The target was the heme-degrading monooxygenase IsdG, from the Terrabacteria group.

Target sequence: MSVVKINAISVPEGAGPELEKRFAARKHAVDQEPGFEGFQLLRPTAGEDRYFVVTTWASEEDFQRWRDGRMPAAHAAEQGGRPAPVATGADLLEFEVVDLG

Starting binder sequence: SDEELDDKMLKELVKNLRKSFEEFVDEVYDFFKKNPNASKELFKEFKEYIKFIEDKLEELEKSDEDPFDRFMALMKIFASYSALYEELYNVKEQ

Predicted structure:
């Protein structure tokens, strides 16, 4: 089942256009990763003030392999809906893509 | 310049992540110190993942890669930290 991972990033005033340029130049940088299905950068317009870096993966396993690489010990902290710590100015939001037929 | 603005933003995000992560590591050690009956295997797993995250954060802090690559590395590290953070709170609720 495809999964969507969103890094919600607090971007300082004035930094947005340059962030967009960097992502546009490198939008295919992840295309070679196993299970990678897509990349989007979302600019906030209303209801949310943060930029969203959106990645879509064929499976949770593919995402975790990209995230952790060859981590020595298997650690599956997939349970829970507790928000990520926001003290860093970023959040991770996680979704499964529902198959609507 | 535009590159300096991107670098400043990235450095600030990394600095904030480092600070938050160090506070979290203290919280992990404090939890297992105060709960001596908690699984030794679980504590070992936390320490191994903490080391993994620490190593990646050090690598990022020393990196002279393109800003985009450093930004993506930051996103990975944050995702790993977020996963371990969630796990600690799951353990605390048991």
């Amino acid at each position: 089942m495809s999964v969507v991972k969103i890094n919600a990033i607090s971007v300082p005033e004035g930094a947005g256009p340059e962030l967009e340029k960097r992502f546009a130049a490198r939008k295919h940088a992840v295309d070679q990763e196993p299970g990678f299905e897509g990349f989007q950068l979302l600019r906030p317009t209303a209801g949310e003030d943060r930029y969203f870096v959106v990645t879509t993966w064929a499976s949770e396993e593919d995402f975790q392999r990209w995230r952790d690489g060859r981590m020595p010990a298997a650690h599956a902290a997939e349970q829970g809906g507790r928000p990520a710590p926001v003290a860093t100015g970023a959040d991770l939001l996680e979704f499964e893509v529902v198959d609507l037929g | 310049s535009d590159e300096e603005l991107d670098d400043k933003m990235l450095k600030e995000l990394v600095k904030n992540l480092r600070k938050s992560f160090e506070e979290f590591v203290d919280e992990v050690y404090d939890f297992f110190k105060k709960n001596p009956n908690a699984s030794k295997e679980l504590f070992k797993e936390f320490k191994e993942y903490i080391k993994f995250i620490e190593d990646k954060l050090e690598e990022l802090e020393k990196s002279d890669e393109d800003p985009f690559d450093r930004f993506m590395a930051l996103m990975k590290i944050f995702a790993s930290y977020s996963a371990l953070y969630e796990e600690l709170y799951n353990v605390k609720e048991q």

All structures and binding changes here were computed rather than measured, and reflect how a model judged each variant's interface.

D6I, in the binder's first helix, was predicted to strengthen binding greatly. Asp6 had formed a salt bridge with target Arg22 but sat beside the negative Glu18. Isoleucine instead rested against target Ala15, Glu18 and Leu19, so relief of repulsion and added nonpolar contact probably outweighed the lost bridge. This became the best design so far.

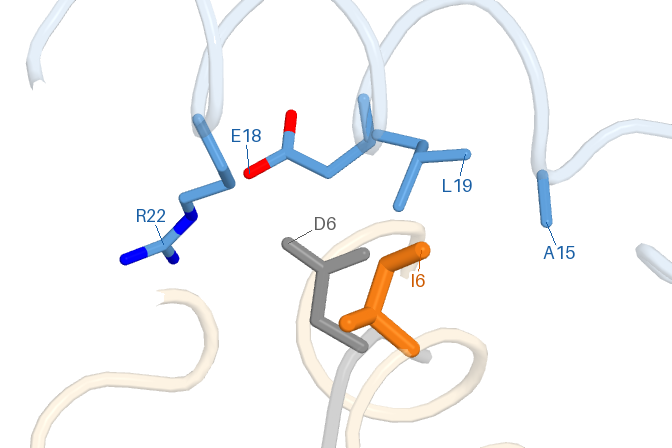
D6I, with the old side chain in gray, the new one in orange, and target Ala15, Glu18, Leu19 and Arg22 in blue. In every panel, a dashed line is a polar contact in that particular model; the description keeps to bonds found in a majority of the models.

P67F and E86R, both in the third helix, were together predicted to be advantageous. Pro67 had touched target Arg22, and phenylalanine also reached Leu19 and Phe23. Binder Arg86 turned a like-charge pairing with target Glu94 into a salt bridge. Either change could explain the gain, and both were carried forward.

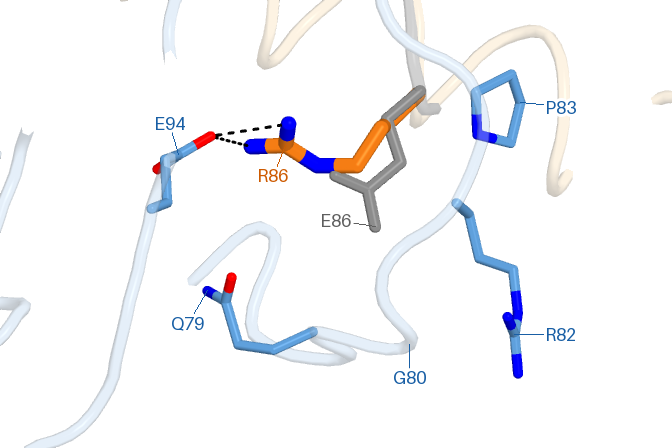
E86R, with target Arg82, Pro83 and Glu94.

E3R, in the first helix, left predicted binding about the same. Glu3 had lain near the like-charged target Glu18. Arginine still touched that residue and gained a backbone hydrogen bond to target Arg22, but approached its positive charge, perhaps trading one repulsion for another. The edit was not kept.

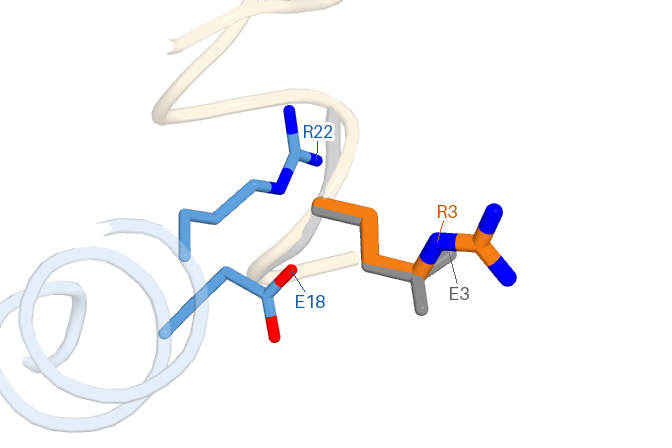
E3R, with target Glu18 and Arg22.

Y49A in the second helix and F68E in the third were predicted to weaken binding. Alanine lost the tyrosine's hydrogen bonds to target Arg67 and Asp68. Glutamate gave up the phenylalanine's contacts with target Phe23 and Ala29 and paired with Arg26, while binder Asp66 and Asp69 lost their bridges to that arginine. The cost could not be assigned to either edit alone, and both were dropped.

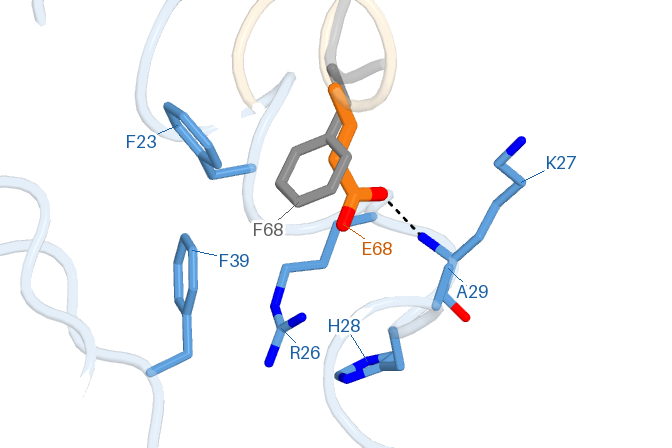
F68E, with target Phe23, Arg26, Lys27 and Ala29.

F78H and A79G, neighbors in the third helix, were predicted to be tolerated, with no gain. Histidine stayed against target Asp91 and Leu92 but left Pro85 and Ala87. Glycine replaced the alanine's contacts with target Phe63 and Arg67 with a backbone hydrogen bond to Arg67. The lost packing was apparently dispensable or compensated, and neither edit was retained.

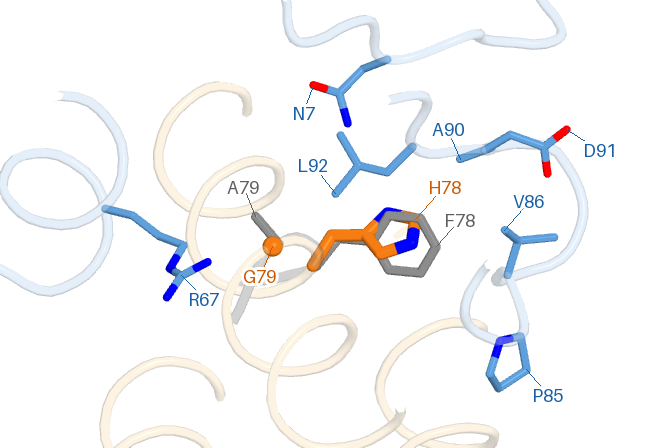
F78H and A79G, with target Arg67, Pro85, Asp91 and Leu92.

K76L and S80W, also in the third helix, were predicted to be severely damaging. Leucine touched target Trp66 and Arg67, as lysine had. Tryptophan gave up the serine's hydrogen bond to target Asp68, bonded to the Arg67 backbone and reached Arg70 and Met71, while binder Tyr49 lost its bond to Arg67. Added bulk or the missing lysine charge may have unsettled this polar patch. The pair was discarded.

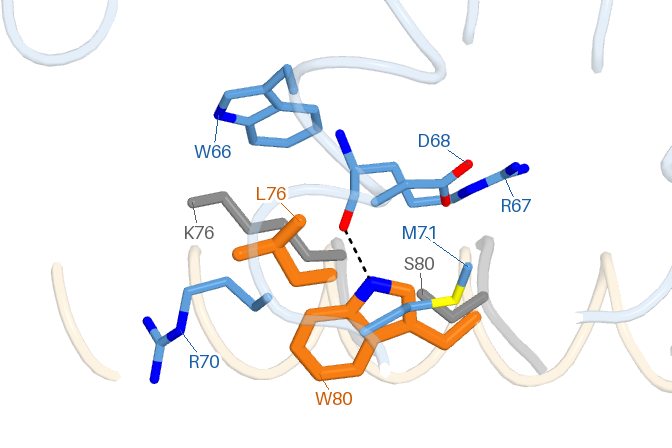
K76L and S80W, with target Trp66, Arg67, Asp68, Arg70 and Met71.

For N16K in the first helix with F78N in the third, the prediction was essentially unchanged. Lysine remained against target Thr88 but lost the hydrogen bond to its backbone. Binder Asn78 exchanged the ring's broad packing for hydrogen bonds to target Thr88 and the Ala90 backbone, possibly an even trade. Neither edit was kept.

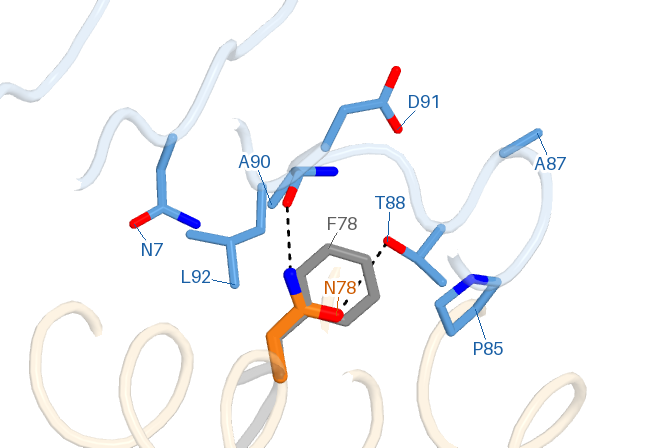
F78N, with target Pro85, Thr88, Ala90 and Leu92.

F78K was predicted to be neutral. Lysine retained the ring's contact with target Leu92 and hydrogen-bonded to Asn7, while losing Pro85, Ala87 and Asp91. This site seemed to offer enough polar partners to accept even a charged side chain. The best design so far stood.

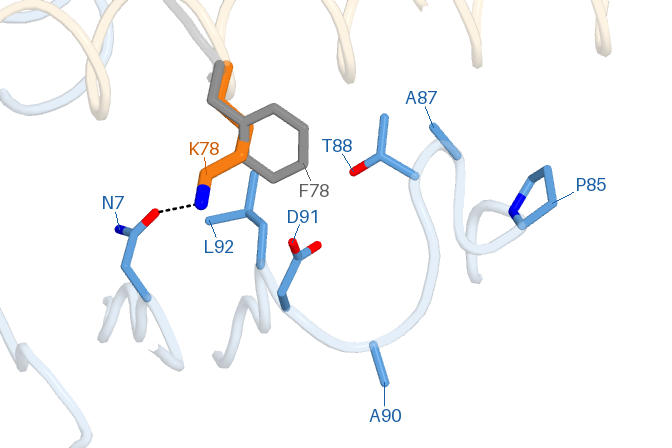
F78K, with target Asn7, Pro85 and Leu92.

F78N alone made little difference to predicted binding. A hydrogen bond to the backbone of target Ala90 replaced the aromatic contacts, and binder Ser20 and Ser82 lost their hold on the same target loop. Close packing along that loop therefore appeared optional. The binder kept Phe78.

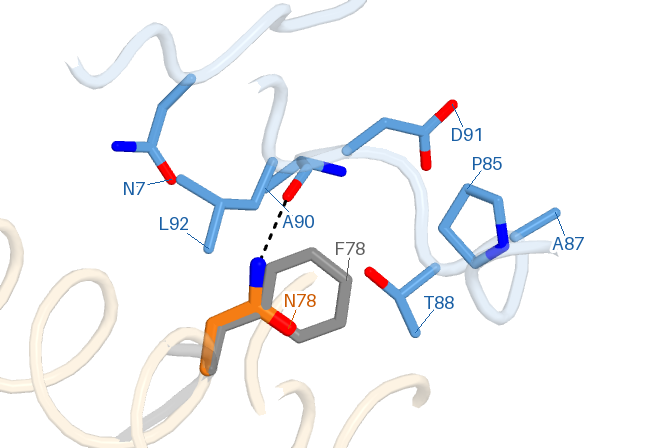
F78N, with target Pro85, Ala87 and Ala90.

L74W, in the third helix, was predicted to strengthen binding. Leu74 had made no consistent contact with the target, whereas tryptophan reached target Asn7, Ile9 and Ala90. The larger ring probably filled space beside the target's strand that leucine could not span. With this edit added to D6I, P67F and E86R, the variant became the best design so far.

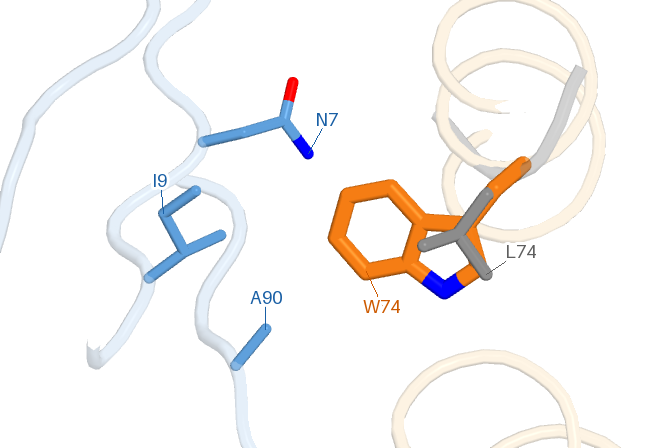
L74W, with target Asn7, Ile9 and Ala90.

L5Y in the first helix, combined with K76L, was predicted to be damaging. Leu5 had rested on target Pro12, while tyrosine only grazed Pro12 and Ala15. Binder Leu76 again preserved contact with target Trp66 and Arg67. Its presence in another weakened pair cast suspicion on K76L, but the edit was not isolated and its contacts showed no clear cause. Both edits were dropped.

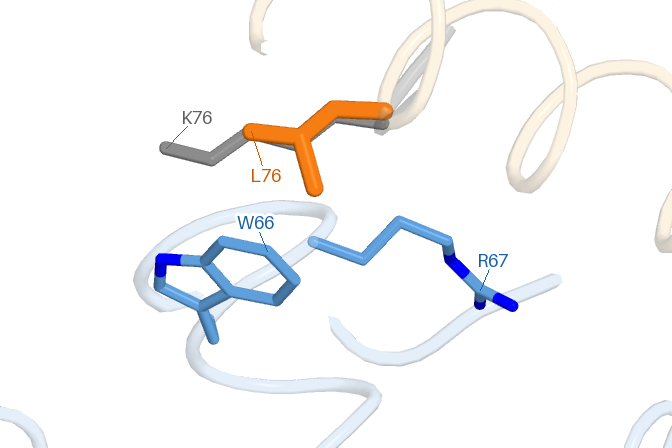
K76L, with target Trp66 and Arg67.

N16D, in the first helix, was predicted to be tolerated without benefit. Aspartate, similar in shape to asparagine, kept the contact with target Thr88, an uncharged partner that presumably had little preference between them. The edit was not carried forward.

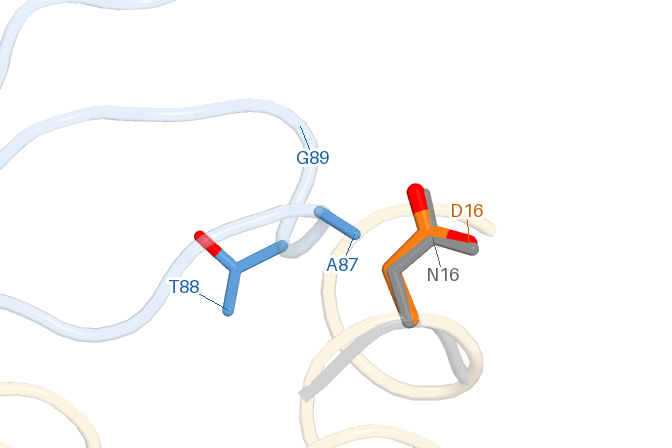
N16D, with target Ala87, Thr88 and Gly89.

With D2H, near the binder's amino terminus, predicted binding held steady. Asp2 had only brushed the target, whereas histidine lay against target Gly14 and Ala15 and hydrogen-bonded to the Gly14 backbone. Contacts at a helix end may have been too peripheral to matter, and the edit was set aside.

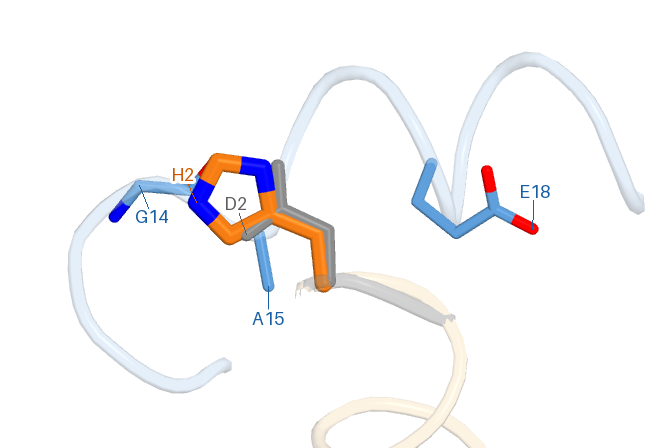
D2H, with target Gly14, Ala15 and Glu18.

M72V, in the third helix, had no appreciable predicted effect. Methionine had skimmed target Phe23, Val30, Phe39 and Trp66, and valine settled against Trp66. Either nonpolar side chain seemed adequate beside this hydrophobic patch, so the binder retained Met72.

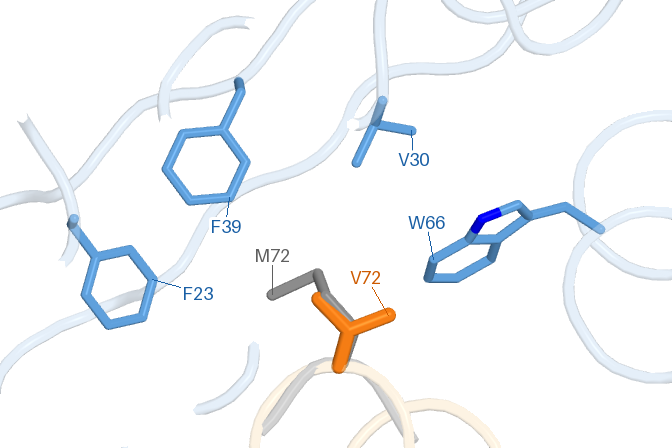
M72V, with target Phe23, Val30, Phe39 and Trp66.

Y49N and F78M together were predicted to be neutral. Asparagine lost the tyrosine's contacts with target Arg67, Asp68, Met71 and His75, and methionine kept only Thr88 among the phenylalanine's target partners. That binder Tyr49 could be spared suggested F68E as the likelier cause of the earlier loss with Y49A, although the replacement and background differed. Neither edit was kept.

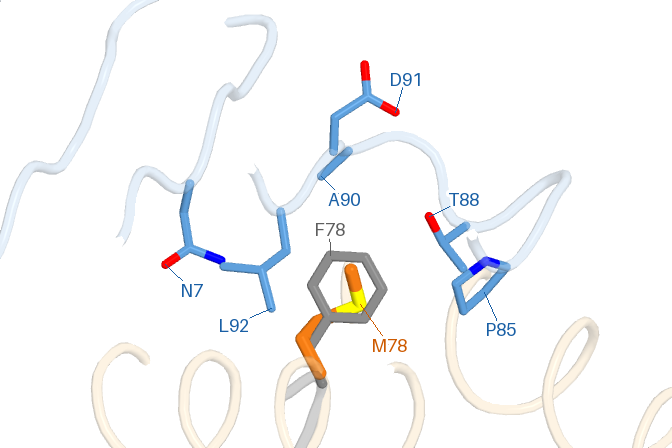
F78M, with target Pro85, Thr88, Ala90 and Leu92.

N16D paired with S80V was predicted to leave binding much as it was. Binder Asp16 still touched target Thr88. Valine lay against target Arg67 and Asp68 without the serine's hydrogen bond, and binder Tyr49 lost its bonds to both. Those bonds thus seemed dispensable, pointing to tryptophan's bulk or the loss of lysine as the problem in the K76L and S80W pair. The best design so far was unchanged.

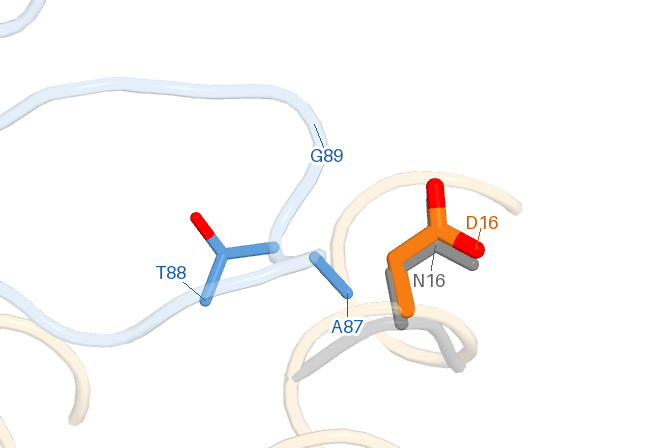
N16D, with target Ala87, Thr88 and Gly89.

The best design overall carried D6I, P67F, L74W and E86R. It was predicted to bind far more strongly than the start, and its interface was modelled with confidence.

Final binder sequence: SDEELIDKMLKELVKNLRKSFEEFVDEVYDFFKKNPNASKELFKEFKEYIKFIEDKLEELEKSDEDFFDRFMAWMKIFASYSALYRELYNVKEQ

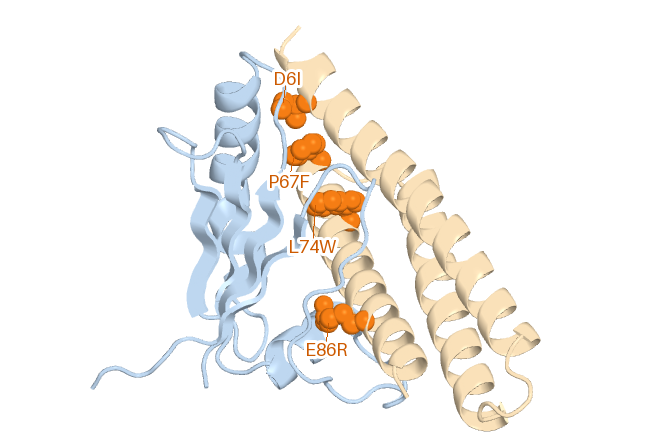
The final complex, with the target in pale blue, the binder in pale orange, and the side chains changed by D6I, P67F, L74W and E86R as orange spheres.

For this target, the predictions favored nonpolar coverage of the helix bearing Ala15, Leu19 and Phe23 and of the strand bearing Asn7 and Ile9. The clearest preferences were for an aliphatic side chain rather than an acid at binder position 6 and a large aromatic at 74. An aromatic at binder position 67 and a positive charge at 86, facing target Glu94, were favored as a pair. Binder Phe71 and Met75 added nonpolar contact, and Asp7, Asp66 and Asp69 paired with target Arg22 or Arg26, though none of these was varied.

Less certainly, because the evidence came from paired edits, the predictions favored keeping binder Leu5, Phe68 and Lys76 and a small residue at 80. Binder positions 2, 3, 16, 72, 78 and 79 accepted the replacements tried without gain, and added hydrogen bonds were no reliable guide to improvement. The choices to avoid appeared to be acids facing target Glu18 from position 6 or Glu94 from position 86, an acid replacing the ring at 68, leucine at 76, and bulky aromatics at 5 and 80.